The target is a PRC-barrel domain containing protein from Bradyrhizobium.

Target sequence: MQLVKHRAIVILREHVQAEAELVGRAAVLTDGTAGTVDGVFLDESHGLRISIRGHIGKWPISTIRMLQQ

Starting nanobody, numbered sequentially along the chain like the target: QVQLVESGGGLVQAGGSLRLSCAASRRIFDDYNTAWFRQAPGKEREFVAKIYTIGNVTTYGDSVKGRFTISRDNAEYLVYLQMDSLKPEDTAVYYCAASRGIDGNRHERYYDYWGQGTQVTVSS

Computed backbone of the complex, before any changes:
């Protein structure tokens, strides 16, 4: 039980760190979508995905072509 | 039914301190993560801080980091926002909000429940 809770906390902290590094930054994706990152999501198929303000969709981090700020 | 209720807002001088409280139902307190947002007139709602139920992991917006502290009181089903070293630019309506899961989102669209807000005014 304690080991499982510890692993969950580690995973959460890594996700929170990824959010802190990405949210608020301007991104350009491989499909040409561009804008400010406004969310970070854990996806069973792709690991981390991001959302872009004003756009419908979540994109794998691997599709980030440019990231500024 | 009202799920989240903020309290503790008021008028405070710059450099002062204030503690906000968010009262949640037991189900929301236990199953959701709580965040604080704020909105100044003419501005978009801004992320302030979030606390996760598991591990009491916390994260803060850049403008408040080092000055504000979010915490949980499990006995009273309360989430606190301790605001120290207050500045006039902290003047806003402060909202508590709840989101489910481990996603660390800071945009308001990802929050399921919202309080009514409490006004904080910091005078110079």
């Amino acid at each position: 039980m304690q080991l499982v809770k510890h692993r969950a906390i580690v995973i959460l902290r890594e996700h929170v760190q990824a959010e802190a590094e990405l949210v608020g930054r301007a991104a350009v994706l491989t499909d040409g979508t561009a804008g400010t990152v406004d969310g970070v999501f854990l996806d069973e198929s792709h690991g981390l995905r991001i959302s872009i303000r004003g756009h419908i969709g979540k994109w794998p981090i691997s599709t980030i072509r440019m990231l500024q700020q | 039914q009202v799920q989240l209720v903020e309290s503790g807002g008021g008028l405070v001088q710059a450099g002062g301190s204030l503690r906000l409280s968010c009262a949640a139902s037991r189900r929301i307190f236990d199953d959701y993560n709580t965040a604080w947002f704020r909105q100044a007139p003419g501005k978009e709602r801004e992320f302030v801080a979030k606390i996760y139920t598991i591990g009491n992991v916390t994260t803060y917006g850049d403008s408040v980091k080092g000055r504000f502290t979010i915490s949980r009181d499990n006995a009273e089903y309360l989430v606190y926002l301790q605001m120290d070293s207050l500045k006039p630019e902290d003047t806003a309506v402060y909202y508590c909000a709840a989101s489910r899961g481990i996603d660390g989102n800071r945009h308001e669209r990802y929050y399921d429940y919202w309080g009514q807000g409490t006004q904080v005014t910091v005078s110079s």

Nothing here was tested in the laboratory: all structures and all effects on binding are a model's predictions.

## Trial 1: Y52, G104 and N105

The binder replacements Y52→W in CDR2 and G104→H and N105→L in CDR3 rank lower than the parent, which for now is the starting design.

In the parent, Y52 rests on the target's helical residues L12 and V16, and the backbone of G104 hydrogen-bonds to target H15. N105 bridges helix and strand: its backbone bonds to target E19, while it also packs on G39 and F41 and bonds to the V40 backbone. The variant cannot be placed reliably, so its contacts are unknown and no single replacement can be blamed.

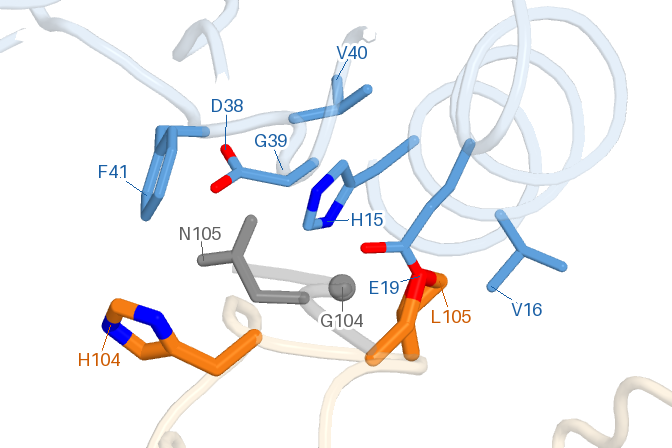
Binder N105→L and G104→H near target H15, E19, V40 and F41, with old side chains gray, new ones orange and target residues blue. Dashes in these pictures mark polar contacts in a single prediction; the discussion ignores those that don't recur across predictions.

## Trial 2: I54, G104 and N105

Combining I54→W in CDR2 with G104→L and N105→Y brings a large predicted loss.

The parent's I54 only grazes target A8, I9 and L12. All three replacements add bulk, and the model finds no dependable binding arrangement. Glycine allows close approaches and backbone angles that other residues resist, so losing G104 is a plausible cause, though it is never replaced alone.

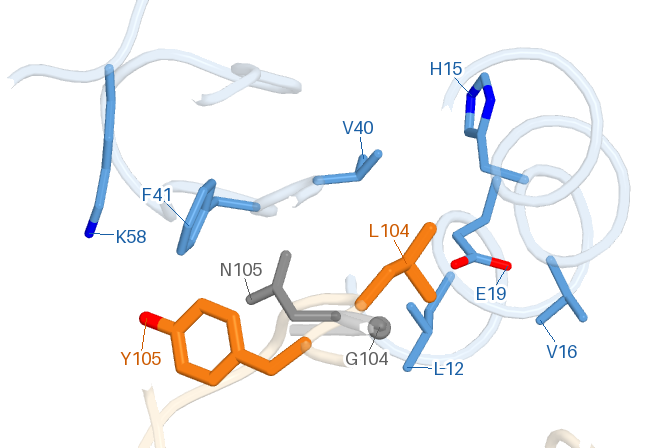
Binder G104→L and N105→Y beside target H15, E19, V40 and F41.

## Trial 3: R106 and Y110

With R106→E and Y110→H, both in CDR3, the design is inferior by the score.

R106 meets target E19 through a salt bridge, a backbone hydrogen bond and packing, and also lies against V23. Y110 packs on target F41 and hydrogen-bonds to S51. The variant's position is uncertain, but glutamate at 106 would turn attraction to E19 into repulsion, which may contribute.

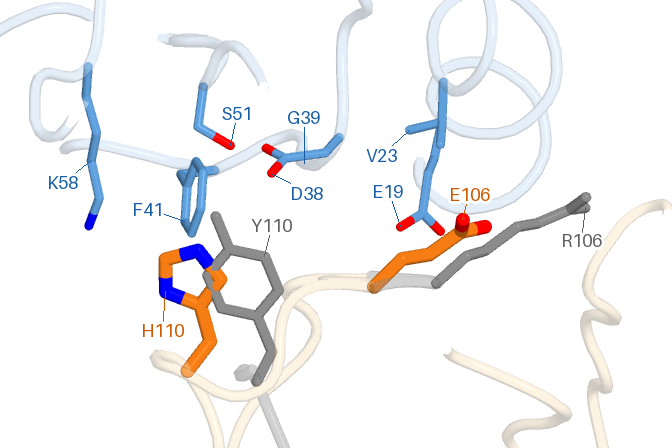
Binder R106→E and Y110→H with target E19, V23, F41 and S51.

## Trial 4: Y52, D103 and R106

The set Y52→I, D103→F and R106→Y ranks below the parent.

D103, in CDR3, normally packs on target F41 and hydrogen-bonds to the backbone of L42. Phenylalanine's side chain cannot make that bond, tyrosine lacks the charge to pair with target E19, and isoleucine at 52 has less reach toward the helix. Without a trustworthy model of the complex, these remain candidate explanations.

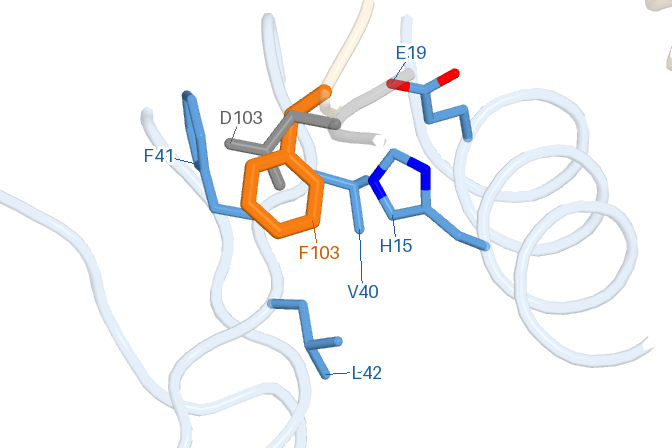
Binder D103→F near target V40, F41 and L42.

## Trial 5: N105

On its own, N105→D gives a predicted loss.

Aspartate is nearly the same shape as asparagine, but it is negatively charged and cannot donate a side-chain hydrogen bond. The parent's N105 bonds to the target's V40 backbone and lies near the acidic E19 and D38. The variant has no settled placement, but a reasonable inference is that this site disfavors negative charge.

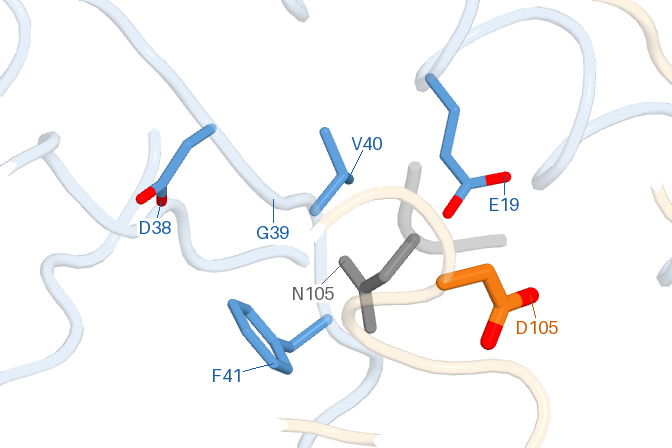
Binder N105→D among target E19, D38, G39, V40 and F41.

## Trial 6: D31

The CDR1 replacement D31→E leaves the ranking essentially unchanged.

Neither residue makes a lasting contact with the target. Lengthening a side chain away from the interface while keeping its charge would be expected to matter little. The parent keeps D31.

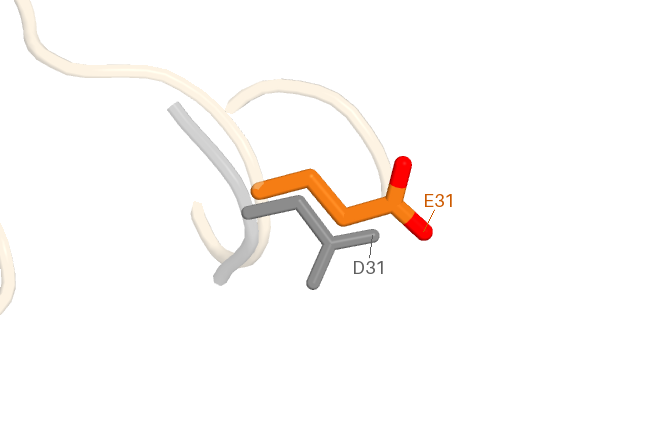
Binder D31→E, with no target residue close enough to be drawn.

## Trial 7: Y52, R106 and R109

Together, Y52→A, R106→F and R109→G rank far lower than the parent.

R109, in CDR3, forms a salt bridge with target D38 and a hydrogen bond with S51. The replacements remove both arginines that pair with target acids, along with the ring that covers target L12 and V16. No convincing complex emerges, and the three effects cannot be separated.

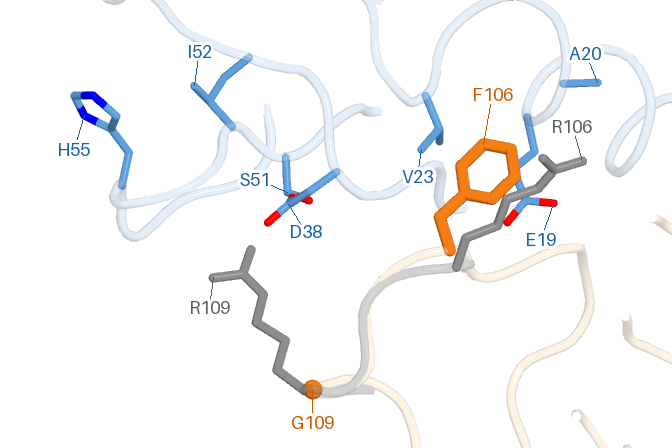
Binder R106→F and R109→G, laid onto the parent's pose, near target E19, V23, D38 and S51.

## Trial 8: H107

For H107→N in CDR3, the score is about level with the parent's.

Histidine packs on target D38. Asparagine keeps that packing and adds hydrogen bonds to D38 and its backbone. Elsewhere, binder I54 and I102 gain packing on target I9 and H15 respectively, and G104 pairs with the V40 backbone. However, binder N105 loses its hold on target V40 and F41, and R109 its bond to S51. These changes appear to cancel, and the replacement is not kept.

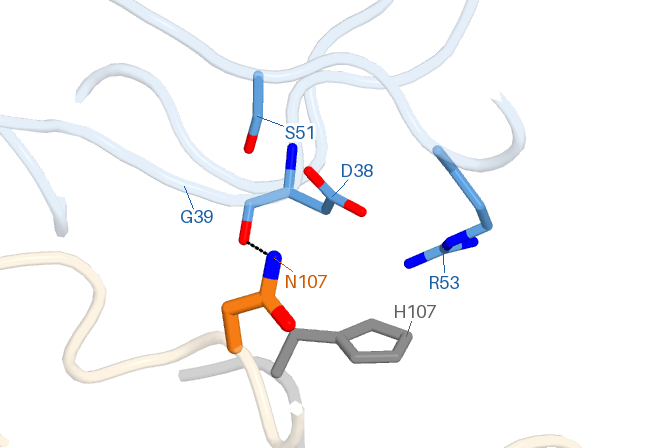
Binder H107→N beside target D38, G39, S51 and R53.

## Trial 9: V57

V57→I, in CDR2, produces neither a clear predicted gain nor a loss.

Both side chains pack on target L12 and R13, so the extra carbon finds no new partner. Binder I54 settles onto target L12, while D103 loses its bond to the L42 backbone. Either branched hydrophobic residue seems to serve, and valine stays.

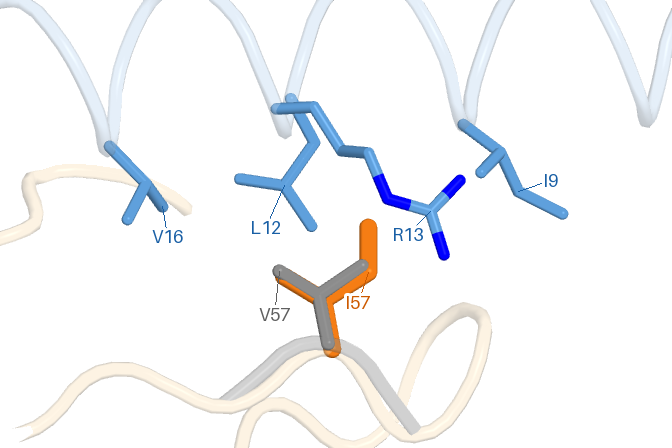
Binder V57→I against target I9, L12, R13 and V16.

## Trial 10: Y52 and D103

The pair Y52→G and D103→N is far inferior by the score.

Glycine removes the whole side chain that lay on target L12 and V16. Asparagine keeps the shape of D103 but loses its charge, which could weaken the bond to the target's L42 backbone. The model cannot position this variant with confidence. Every design that has changed Y52 so far ranks lower, though always with other replacements present.

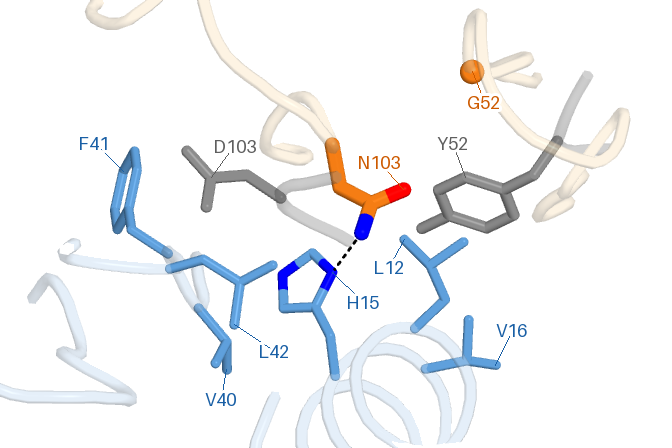
Binder D103→N and Y52→G with target L12, V16, F41 and L42.

## Trial 11: N105 and Y110

N105→L with Y110→S yields a predicted gain, and this design becomes the parent.

L105 keeps the backbone bond to target E19 but gives up asparagine's contacts with G39, V40 and F41. S110 only brushes target F41 and no longer bonds to S51. Binder R109 also lets go of target D38 and S51, and I102 loses its backbone bond to H15.

In exchange, binder K50 in CDR2 forms a salt bridge with target E19, D103 packs on L42, and G104 makes a backbone-to-backbone hydrogen bond with V40. The gain may come from this reseating, though neither replacement can be credited alone. N105→L also appeared in trial 1, which shows how a group's outcome can say little about one member.

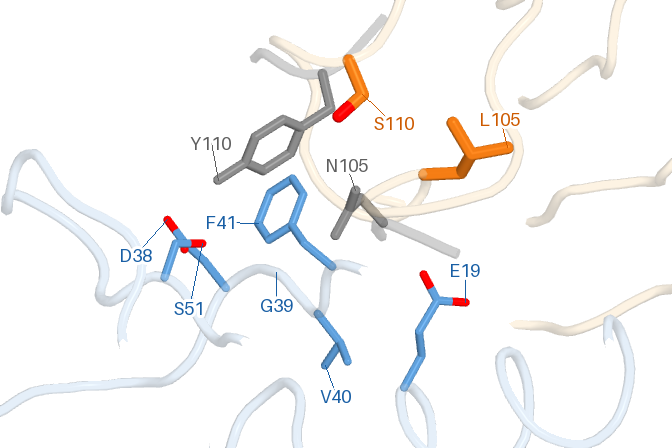
Binder N105→L and Y110→S near target E19, V40, F41 and S51.

## Trial 12: I54, N56 and H107

Adding I54→L, N56→G and H107→L makes the design superior by the score, and all three are carried forward.

In the current parent, I54 packs on target K5, whereas leucine lies against A8, I9 and L12, a nonpolar stretch of helix that suits it. L107 gives up histidine's hydrogen bond to target D38 but packs across D38, G39 and F41. Position 56, in CDR2, has no steady contact before or after, and a salt bridge between binder E44 and target R53 disappears. Broader hydrophobic packing is a plausible source of the gain, although no replacement is isolated.

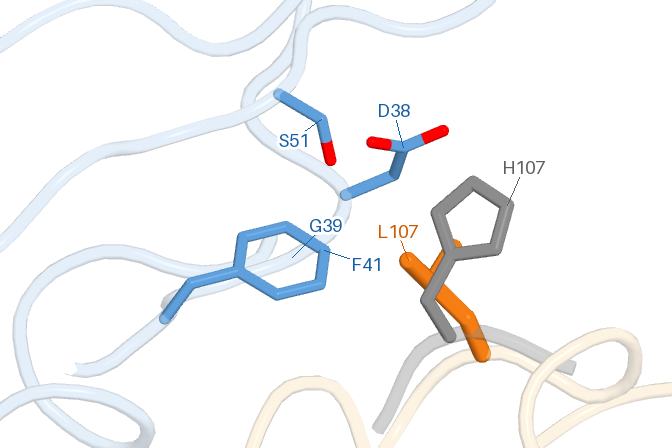
Binder H107→L beside target D38, G39, F41 and S51.

## Trial 13: K50

A large predicted loss follows from K50→F, so lysine is retained.

The lysine forms a salt bridge with target E19, while phenylalanine merely skims V16. CDR2 also appears to shift along the helix: binder Y52 loses target V16, and L54 loses A8 and I9. New contacts from binder Y52 and V57 to target I9, and from the G56 backbone to R13, do not compensate. This single replacement suggests that the charge pair helps hold the loop in register.

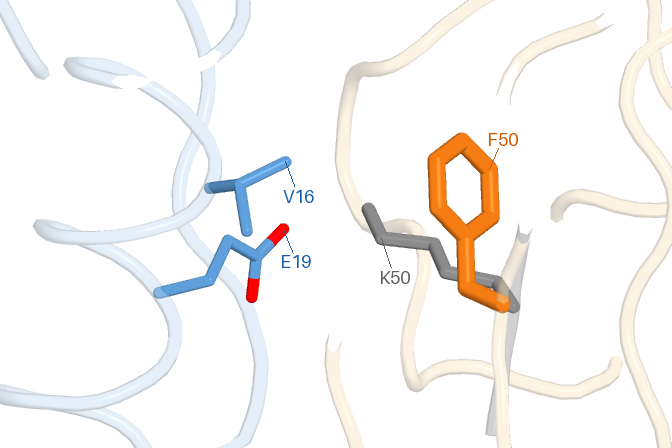
Binder K50→F near target V16 and E19.

## Trial 14: Y52, T59 and L107

The combination of Y52→W, T59→I and L107→V ranks much lower than the parent.

Y52 and its CDR2 neighbor T59 both touch target V16, so enlarging them together may crowd the helix. Valine at 107 may be too short to span target D38, G39 and F41 as leucine does. Both ideas are tentative, because the variant has no reliable predicted arrangement.

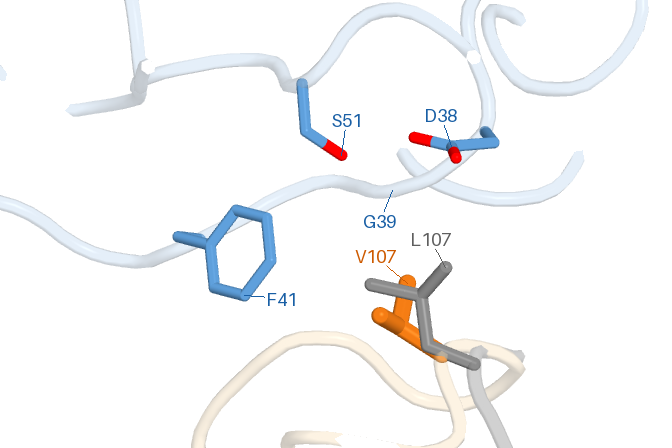
Binder L107→V with target D38, G39, F41 and S51.

## Trial 15: Y52

Made alone, Y52→W is far inferior by the score.

Tryptophan still packs on target L12 and V16, and binder I102 and L105 gain contacts with target H15 and E19 respectively. Yet binder K50 loses its salt bridge to E19, as in trial 13, and V57 comes off target V16. The larger ring probably disturbs its neighbors. This replacement could be enough to explain the loss in trial 14, and may have contributed in trial 1.

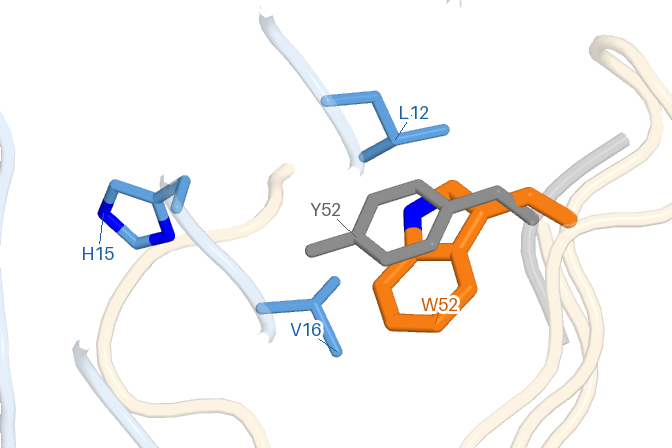
Binder Y52→W against target L12, H15 and V16.

## Trial 16: T59

With T59→G, the design ranks higher, and the replacement is kept.

Threonine packs on target V16, whereas glycine hardly reaches it. Binder Y52 and V57 also lose their packing on V16, and R106 loses target V23. The contacts do not explain the gain, although removing the side chain might relieve strain beside the helix.

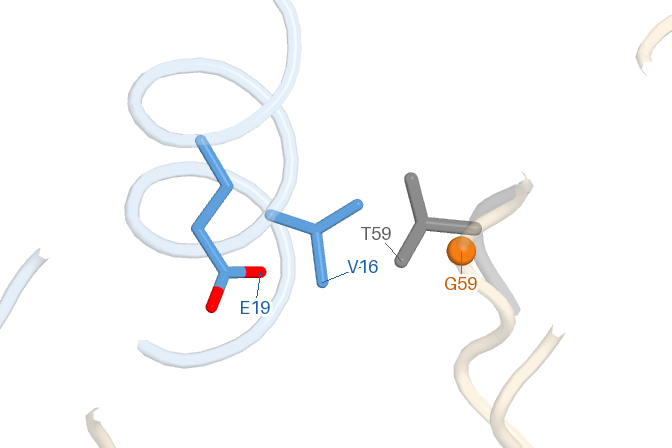
Binder T59→G near target V16 and E19.

## What the target wants

The best design is the one from trial 16, carrying I54→L, N56→G, T59→G, N105→L, H107→L and Y110→S. It ranks far higher than the starting nanobody, and its interface is predicted with confidence.

Final sequence: QVQLVESGGGLVQAGGSLRLSCAASRRIFDDYNTAWFRQAPGKEREFVAKIYTLGGVTGYGDSVKGRFTISRDNAEYLVYLQMDSLKPEDTAVYYCAASRGIDGLRLERSYDYWGQGTQVTVSS

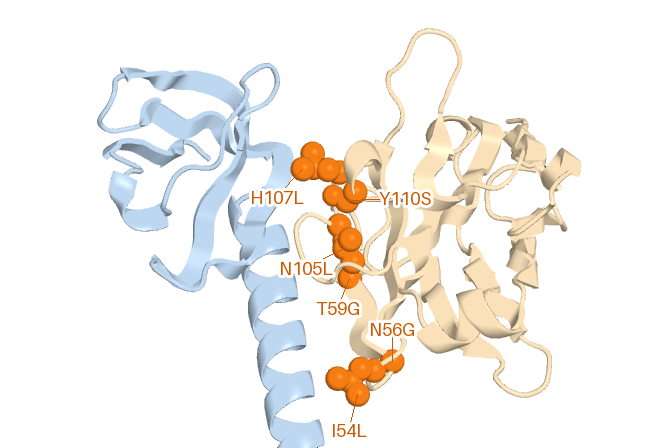
The whole final complex, with the target pale blue, the binder pale orange and side chains that differ from the start as orange spheres.

Along the target's helix, the predictions favor hydrophobic cover centered on L12. Binder Y52, L54, V57 and I102 all pack there, with L54 extending to target A8 and I9, and V57 to R13. Tyrosine is the preferred residue among those tried at 52, valine and isoleucine perform alike at 57, and glycine is favored over threonine at 59. Target E19 appears to want a positive partner, supplied by binder K50, with R106 packing alongside.

On the target's strand, the predictions favor backbone hydrogen bonds with nonpolar packing around them. Binder G104 pairs with target V40, D103 bonds to the L42 backbone and packs on F41 and L42, and L107 covers D38, G39 and F41. The starting design's polar contacts with target D38 and S51 appear dispensable.

The clearest things to avoid, each predicted from a single replacement, are phenylalanine at binder position 50, tryptophan at 52 and aspartate at 105. Replacing D103, G104 or R106 also looks risky, although that evidence comes only from combined replacements.